Design review of a minibinder against 2-amino-4-hydroxy-6-hydroxymethyldihydropteridine pyrophosphokinase

The starting design was a 67-residue helical minibinder that lay with its first and third helices against 2-amino-4-hydroxy-6-hydroxymethyldihydropteridine pyrophosphokinase, an enzyme of folate synthesis. Every structure and every effect on binding described here came from computation, not experiment.

Target sequence: MAEIDAATAWVGLGSNLDDPVAQVSRALGELCGIDQTYLLQASSLYASPPMGPPDQPEYVNAVAGLLTTLTPEALLDALQAIEQAHGRVRAGERWGPRTLDLDLLLYDELRLETERLTLPHPGLHERAFVLHPLAEVAPDLVIPGRGTLRALLRDCPAGALRPIGKAGPAQA

Starting design: DREDRYRRKAREFYEKLKAQYGDKLTEEELRELERLMKKVDEGDPDSVREFFKKLRDVVRRVKARAQ

This is the structural model for those sequences.
Amino acid sequence: MAEIDAATAWVGLGSNLDDPVAQVSRALGELCGIDQTYLLQASSLYASPPMGPPDQPEYVNAVAGLLTTLTPEALLDALQAIEQAHGRVRAGERWGPRTLDLDLLLYDELRLETERLTLPHPGLHERAFVLHPLAEVAPDLVIPGRGTLRALLRDCPAGALRPIGKAGPAQA
Amino acid sequence: DREDRYRRKAREFYEKLKAQYGDKLTEEELRELERLMKKVDEGDPDSVREFFKKLRDVVRRVKARAQ
């Protein structure tokens, strides 16, 4: 018996390389093209100062809420395909900042740990660049096993993180 | 085009929801989704976004009732 189950998924987007605002903005548009999936909402883009040399670009982050009938693993596959399209695939990408990172943060209230995937995403509860964009668009969110978003924010100040505007028109 | 693709996605999700949860939806939930789906079919501005937000709320309620 086939069962089709629609879920709300949250995706984190990040970049600090090759025009990070453009990378994150294009990726938001590409989320709209994922099969069996609809982009419900996206946060503003947020910037934080570069770590290390001051001539590096700022980090840019956002979150997106999706409605999907893909499994968590199939959704992860789609996110990885978008990451690959944003730059050359280099096996074991360990040579510095990535052009684009897409993280599956949450999938409904699912708690999962497999070889490929941990949900909720490890460390999201401690990351200002995830929690603050989530609070913008989903202030009542509960993180399975961690508590409410509001409570988590009390222990995770924004620091130098700041909103820098909404993504532009969807770009593919 | 892109807007046409979104309208097709809305129709697909509506049909999947009905197939999967049709007997678990209230009459009010089904009427609201059908009303929004008609607006989507007519090309009303923002109707696709409105439909998907409602769909999300309905799915959440159906899952909560099943707990």

On the binder's first helix, Lys9 hydrogen-bonded to the target backbone at Cys32, Ile34 and Thr37, Phe13 rested against Gln36, Thr37 and Leu67 to Thr69, and Lys16, Gln20 and Tyr21 met the target's N-terminal loop. On the third helix, Val48, Phe52, Leu55 and Arg56 covered target strand residues Tyr38, Leu40 and Leu67, Val59 touched Ala6, and Lys63 formed salt bridges with Asp5 and Asp108. All replacements were made in the binder, each on the best design so far, called the reference.

Arg49His, in the third helix, greatly strengthened predicted binding. The arginine had only grazed target Tyr38, whereas histidine hydrogen-bonded to Tyr38 and to the Leu40 backbone and lay against Leu40. A compact ring with polar nitrogens seemed well suited to a strand offering both nonpolar surface and hydrogen-bond partners. Binder Arg56 also gained a hydrogen bond to target Gln41, while Lys16 lost its contact with Ile4. This variant became the reference.

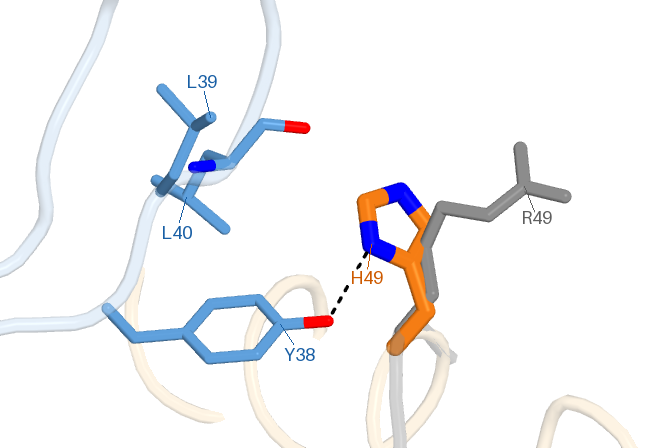
Arg49His beside target Tyr38 and Leu40, with the old side chain in gray, the new one in orange and target residues in blue. Here and below, any dashes link polar atoms that lie close in one sampled model; only those that persist from model to model count as bonds in the text.

The variant combining His49Tyr, Phe52Tyr and Lys63Glu showed a large loss of predicted affinity. It could not be placed reliably on the target. The replacements enlarged the ring at 49, added a hydroxyl to the ring lying on target Tyr38, and reversed a charge paired with target Asp108. Any of these could have been responsible.

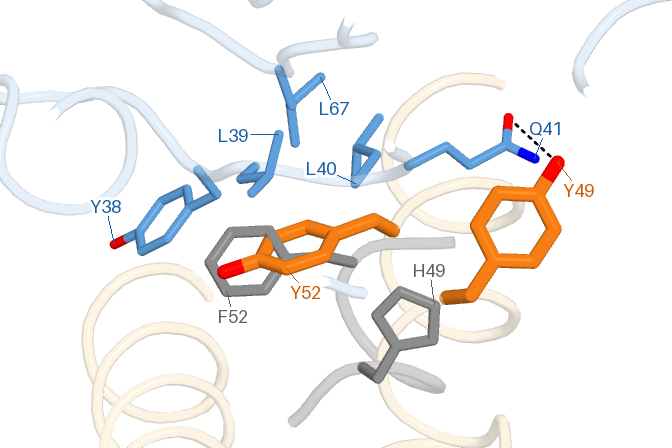
His49Tyr and Phe52Tyr with target Tyr38, Leu40, Gln41 and Leu67.

With Lys9Asn, binding was expected to decrease relative to the reference. Lysine had reached the target backbone at Cys32, Ile34 and Thr37, while asparagine kept no consistent contact. It was probably too short to serve the backbone carbonyls there, and a new hydrogen bond from binder Gln20 to the Ile4 backbone did not compensate.

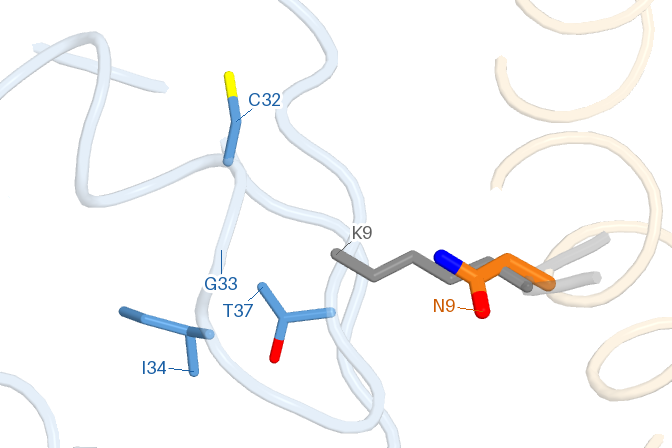
Lys9Asn with target Cys32, Ile34 and Thr37.

Together, Arg2Asn, Tyr6Gln and Lys9Tyr weakened predicted binding. Position 2 lost its hydrogen bond to target Gln171, Gln6 settled against Tyr38, and Tyr9 traded the lysine's backbone hydrogen bonds for a bond to Asp35. The result agreed with a preference for lysine at 9, though it did not isolate that replacement.

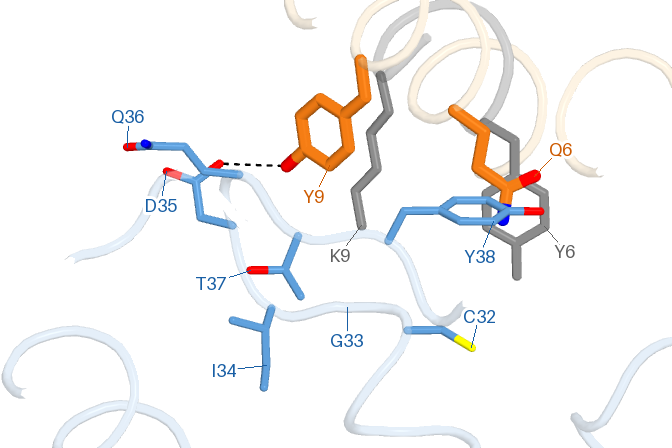
Lys9Tyr and Tyr6Gln with target Cys32, Ile34, Asp35, Thr37 and Tyr38.

Phe13Gln brought a large drop in predicted affinity. The phenyl ring had spanned target Gln36, Leu67, Thr68 and Thr69, and with glutamine no dependable binding arrangement emerged. A flexible polar side chain was presumably a poor substitute for that broad, flat surface.

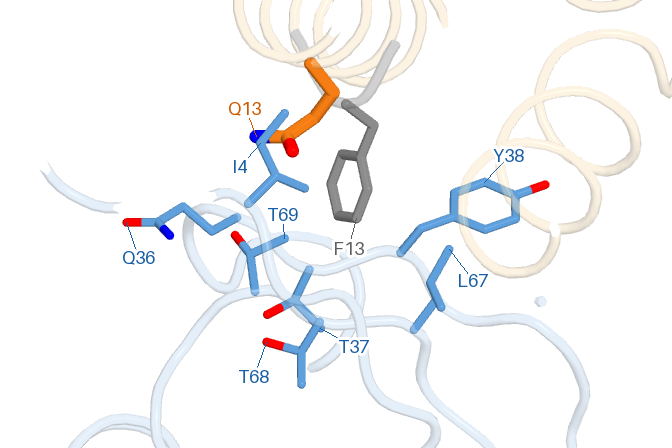
Phe13Gln with target Gln36, Leu67, Thr68 and Thr69.

With Phe52Ala, binding was expected to fall far below that of the reference. Removing the ring that lay on target Tyr38 left the binder's position uncertain. The aromatic contact appeared to be an anchor, although the ring may also have supported the binder's own fold.

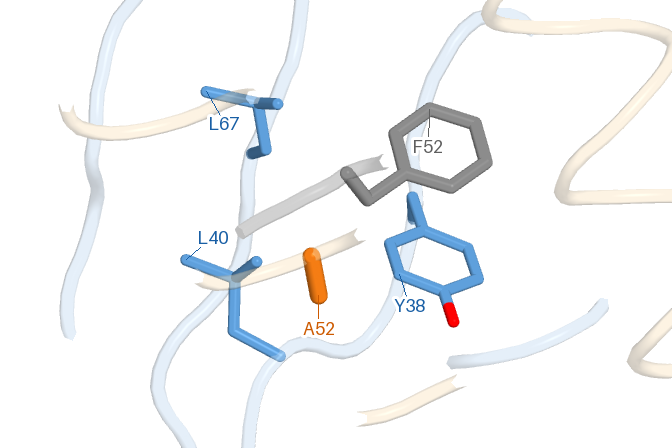
Phe52Ala with target Tyr38, Leu40 and Leu67.

Arg56Tyr greatly weakened modelled binding. Arginine had lain along target Leu40 and Leu67 and hydrogen-bonded to Gln41, whereas tyrosine contacted Thr8 and Leu40. Binder Phe52 gained contact with Leu67, but His49 lost its hydrogen bond to the Leu40 backbone, suggesting that the rigid ring disturbed how the helix sat on the strand.

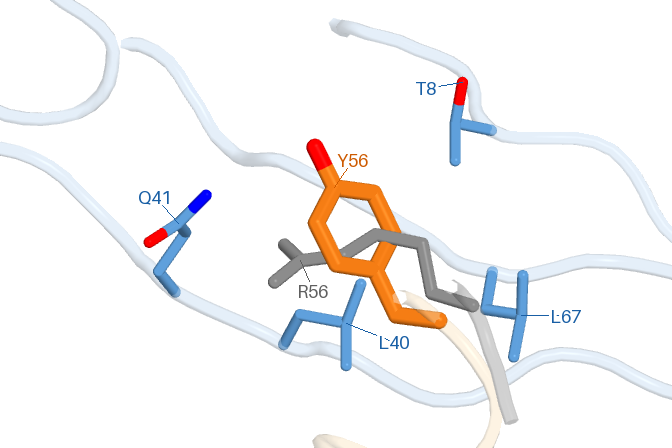
Arg56Tyr with target Thr8, Leu40, Gln41 and Leu67.

The variant carrying Phe52Leu, Arg56Asn and Arg60Met suffered a large predicted affinity loss. The modelling gave no trustworthy complex. Arg60 had only brushed target Thr8, so the likelier causes were losing the aromatic ring on Tyr38 or putting a short polar group over Leu40 and Leu67, but these could not be separated.

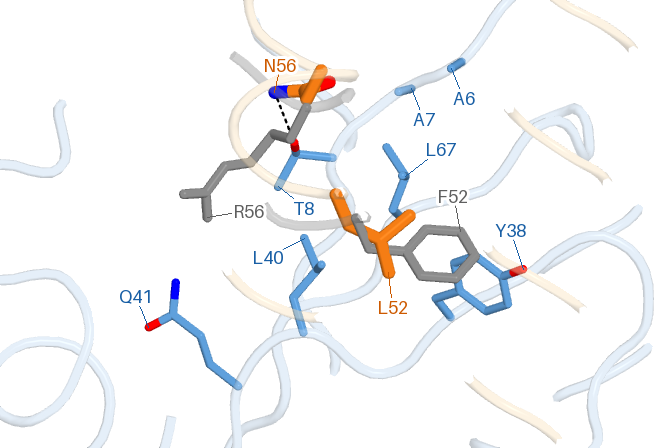
Arg56Asn and Phe52Leu with target Tyr38, Leu40, Gln41 and Leu67.

With Phe13Ile, binding was expected to decrease sharply. Isoleucine still touched target Gln36 but no longer reached Leu67, Thr68 or Thr69, and added contact between binder His49 and Tyr38 did not make up the difference. Hydrophobicity alone seemed insufficient without the ring's reach and shape.

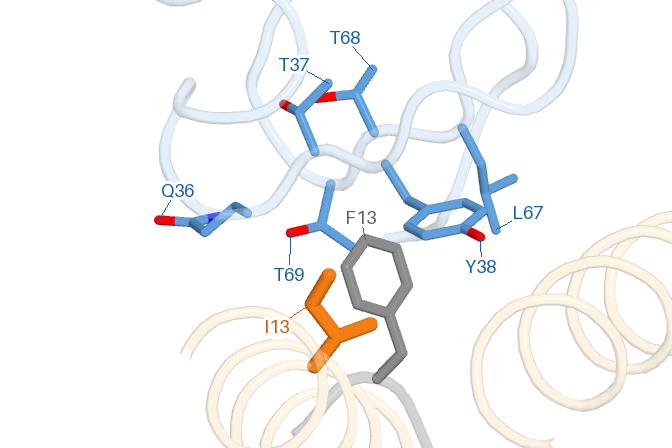
Phe13Ile with target Gln36, Leu67, Thr68 and Thr69.

Lys16Arg, in the first helix, strengthened predicted binding. Lysine had made only glancing contact with target Gln36 and Thr69, while arginine formed a salt bridge with Asp5 and rested on Thr69. The charge was unchanged, so the benefit probably came from the longer reach and flat guanidinium group. This variant, retaining His49, became the reference.

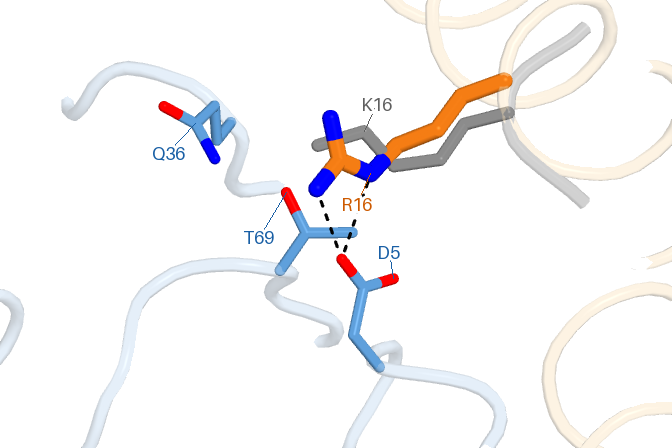
Lys16Arg with target Asp5, Gln36 and Thr69.

Phe13Leu produced a large loss of predicted affinity. Where phenylalanine had covered target Gln36, Thr37 and Leu67 to Thr69, leucine gave no reliable placement. As with isoleucine, a branched aliphatic group apparently could not stand in for the ring.

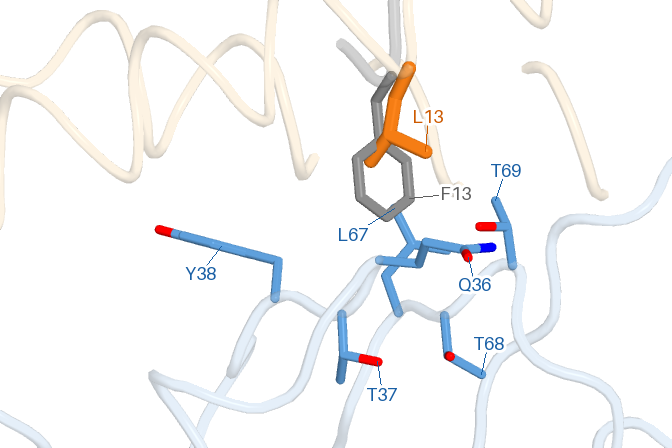
Phe13Leu with target Gln36, Thr37, Leu67, Thr68 and Thr69.

With Phe13Pro, binding was expected to be far weaker than in the reference. The binder's position was again unresolved. Proline removed the same aromatic surface and, lacking a backbone amide hydrogen, may also have distorted the first helix.

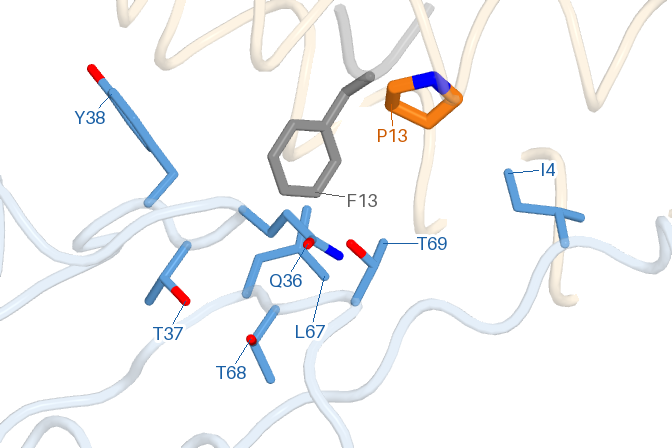
Phe13Pro with target Gln36, Thr37, Leu67, Thr68 and Thr69.

Lys24Tyr, in the loop after the first helix, greatly weakened predicted binding. Lysine had scarcely met target Ala2, and tyrosine found no lasting partner. Binder Leu17 lost contact with Ile4, and Tyr21 with Glu3 and Ile4, but these peripheral changes did not readily explain so large an effect.

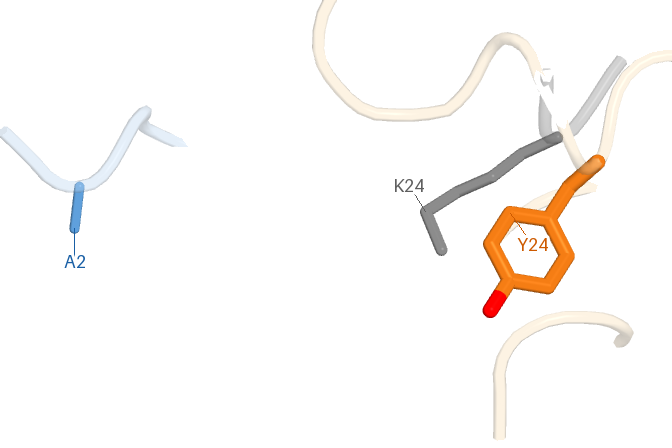
Lys24Tyr with target Ala2.

Tyr21Lys left predicted affinity about level. Tyrosine had hydrogen-bonded to the target's Glu3 backbone and lain against Glu3, Ile4 and Asp5. Lysine bonded to the Ala2 backbone and touched Ala2 and Ile4, while binder Gln20 gained a hydrogen bond to Asp5 and Val62 met Ile4. The target's N-terminal loop seemed to accept either arrangement, and the reference kept Tyr21.

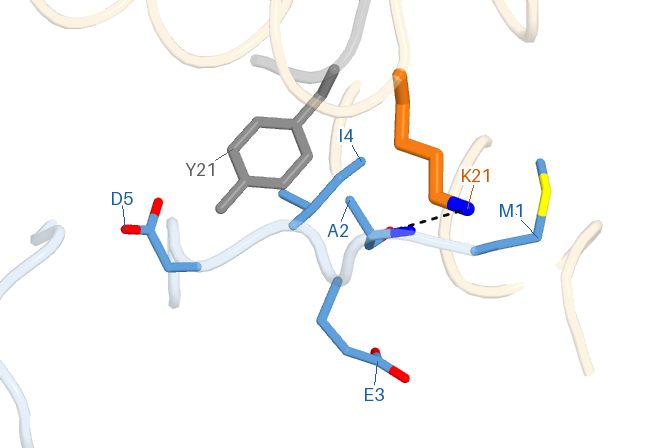
Tyr21Lys with target Ala2, Glu3, Ile4 and Asp5.

With Val59Thr, binding was expected to decrease greatly. Valine had touched target Ile4 and Ala6, whereas threonine kept only Ala6. The salt bridge from binder Arg16 to Asp5 also disappeared, along with contacts from Leu17 and Tyr21, although Tyr21 and Lys63 found new contacts with Asp5. Since the two side chains are similar in shape, a hydroxyl in a nonpolar spot was the likely problem.

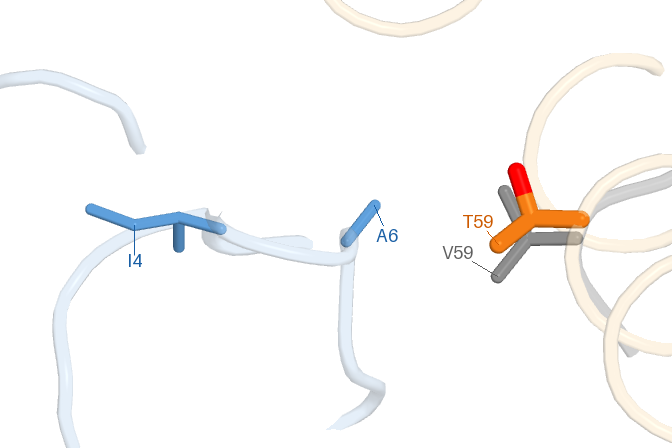
Val59Thr with target Ile4 and Ala6.

Together, Leu17Ser, Tyr21Ala and Arg56Ala strengthened predicted binding. Ser17 only skimmed target Ile4, which leucine had lain against, and Ala21 kept Ile4 while giving up Glu3 and Asp5. Ala56 lost the hydrogen bond to Gln41 but touched both Leu40 and Leu67. Binder Gln20 gained contact with Ile4 and hydrogen bonds to the side chain and backbone of Asp5. Smaller side chains may have allowed a closer fit, though no single replacement could be credited. All three were carried forward.

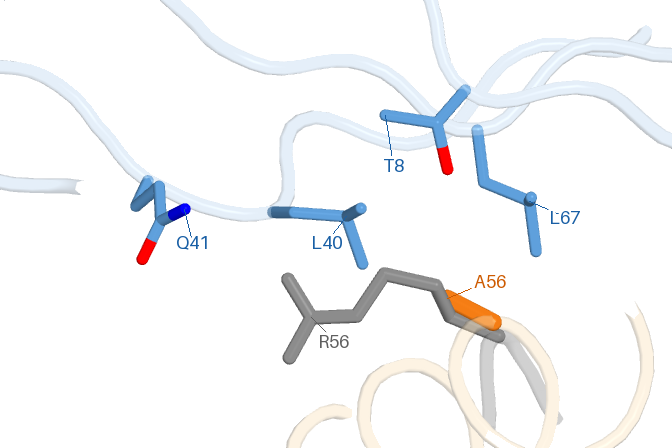
Arg56Ala with target Thr8, Leu40, Gln41 and Leu67.

That variant was the best overall, carrying Lys16Arg, Leu17Ser, Tyr21Ala, Arg49His and Arg56Ala. Its interface was confidently modelled, and its predicted binding was far stronger than that of the starting design.

Final design: DREDRYRRKAREFYERSKAQAGDKLTEEELRELERLMKKVDEGDPDSVHEFFKKLADVVRRVKARAQ

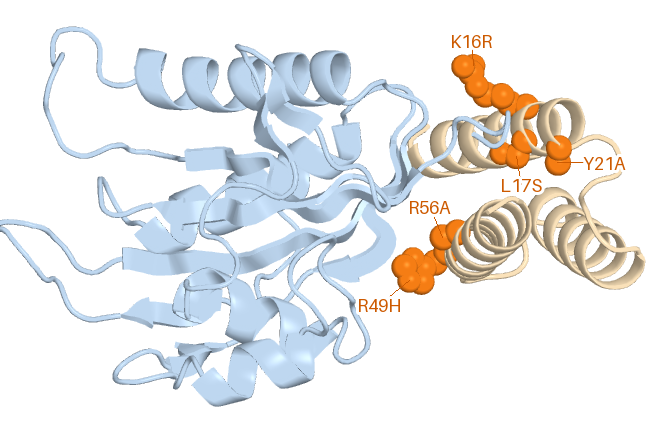
The whole final complex, with the target in pale blue, the binder in pale orange and side chains that differ from the start as orange spheres.

Against this target, the predictions favored two aromatic anchors on the binder, Phe13 across target Gln36, Thr37 and Leu67 to Thr69, and Phe52 on Tyr38. They also favored histidine at 49 for the Tyr38 and Leu40 strand, nonpolar valine at 59 against Ile4 and Ala6, lysine at 9 to reach the backbone around Thr37, and arginine at 16 to pair with Asp5. Lys63 kept its salt bridge to Asp108 but was never tested alone. Small residues at 17, 21 and 56 were favored as a set, with Gln20 bonding to target Asp5 and Lys53 to Gln41. The predictions argued against giving up either phenyl ring, shortening Lys9, making position 59 polar, or placing tyrosine at 24 or 56.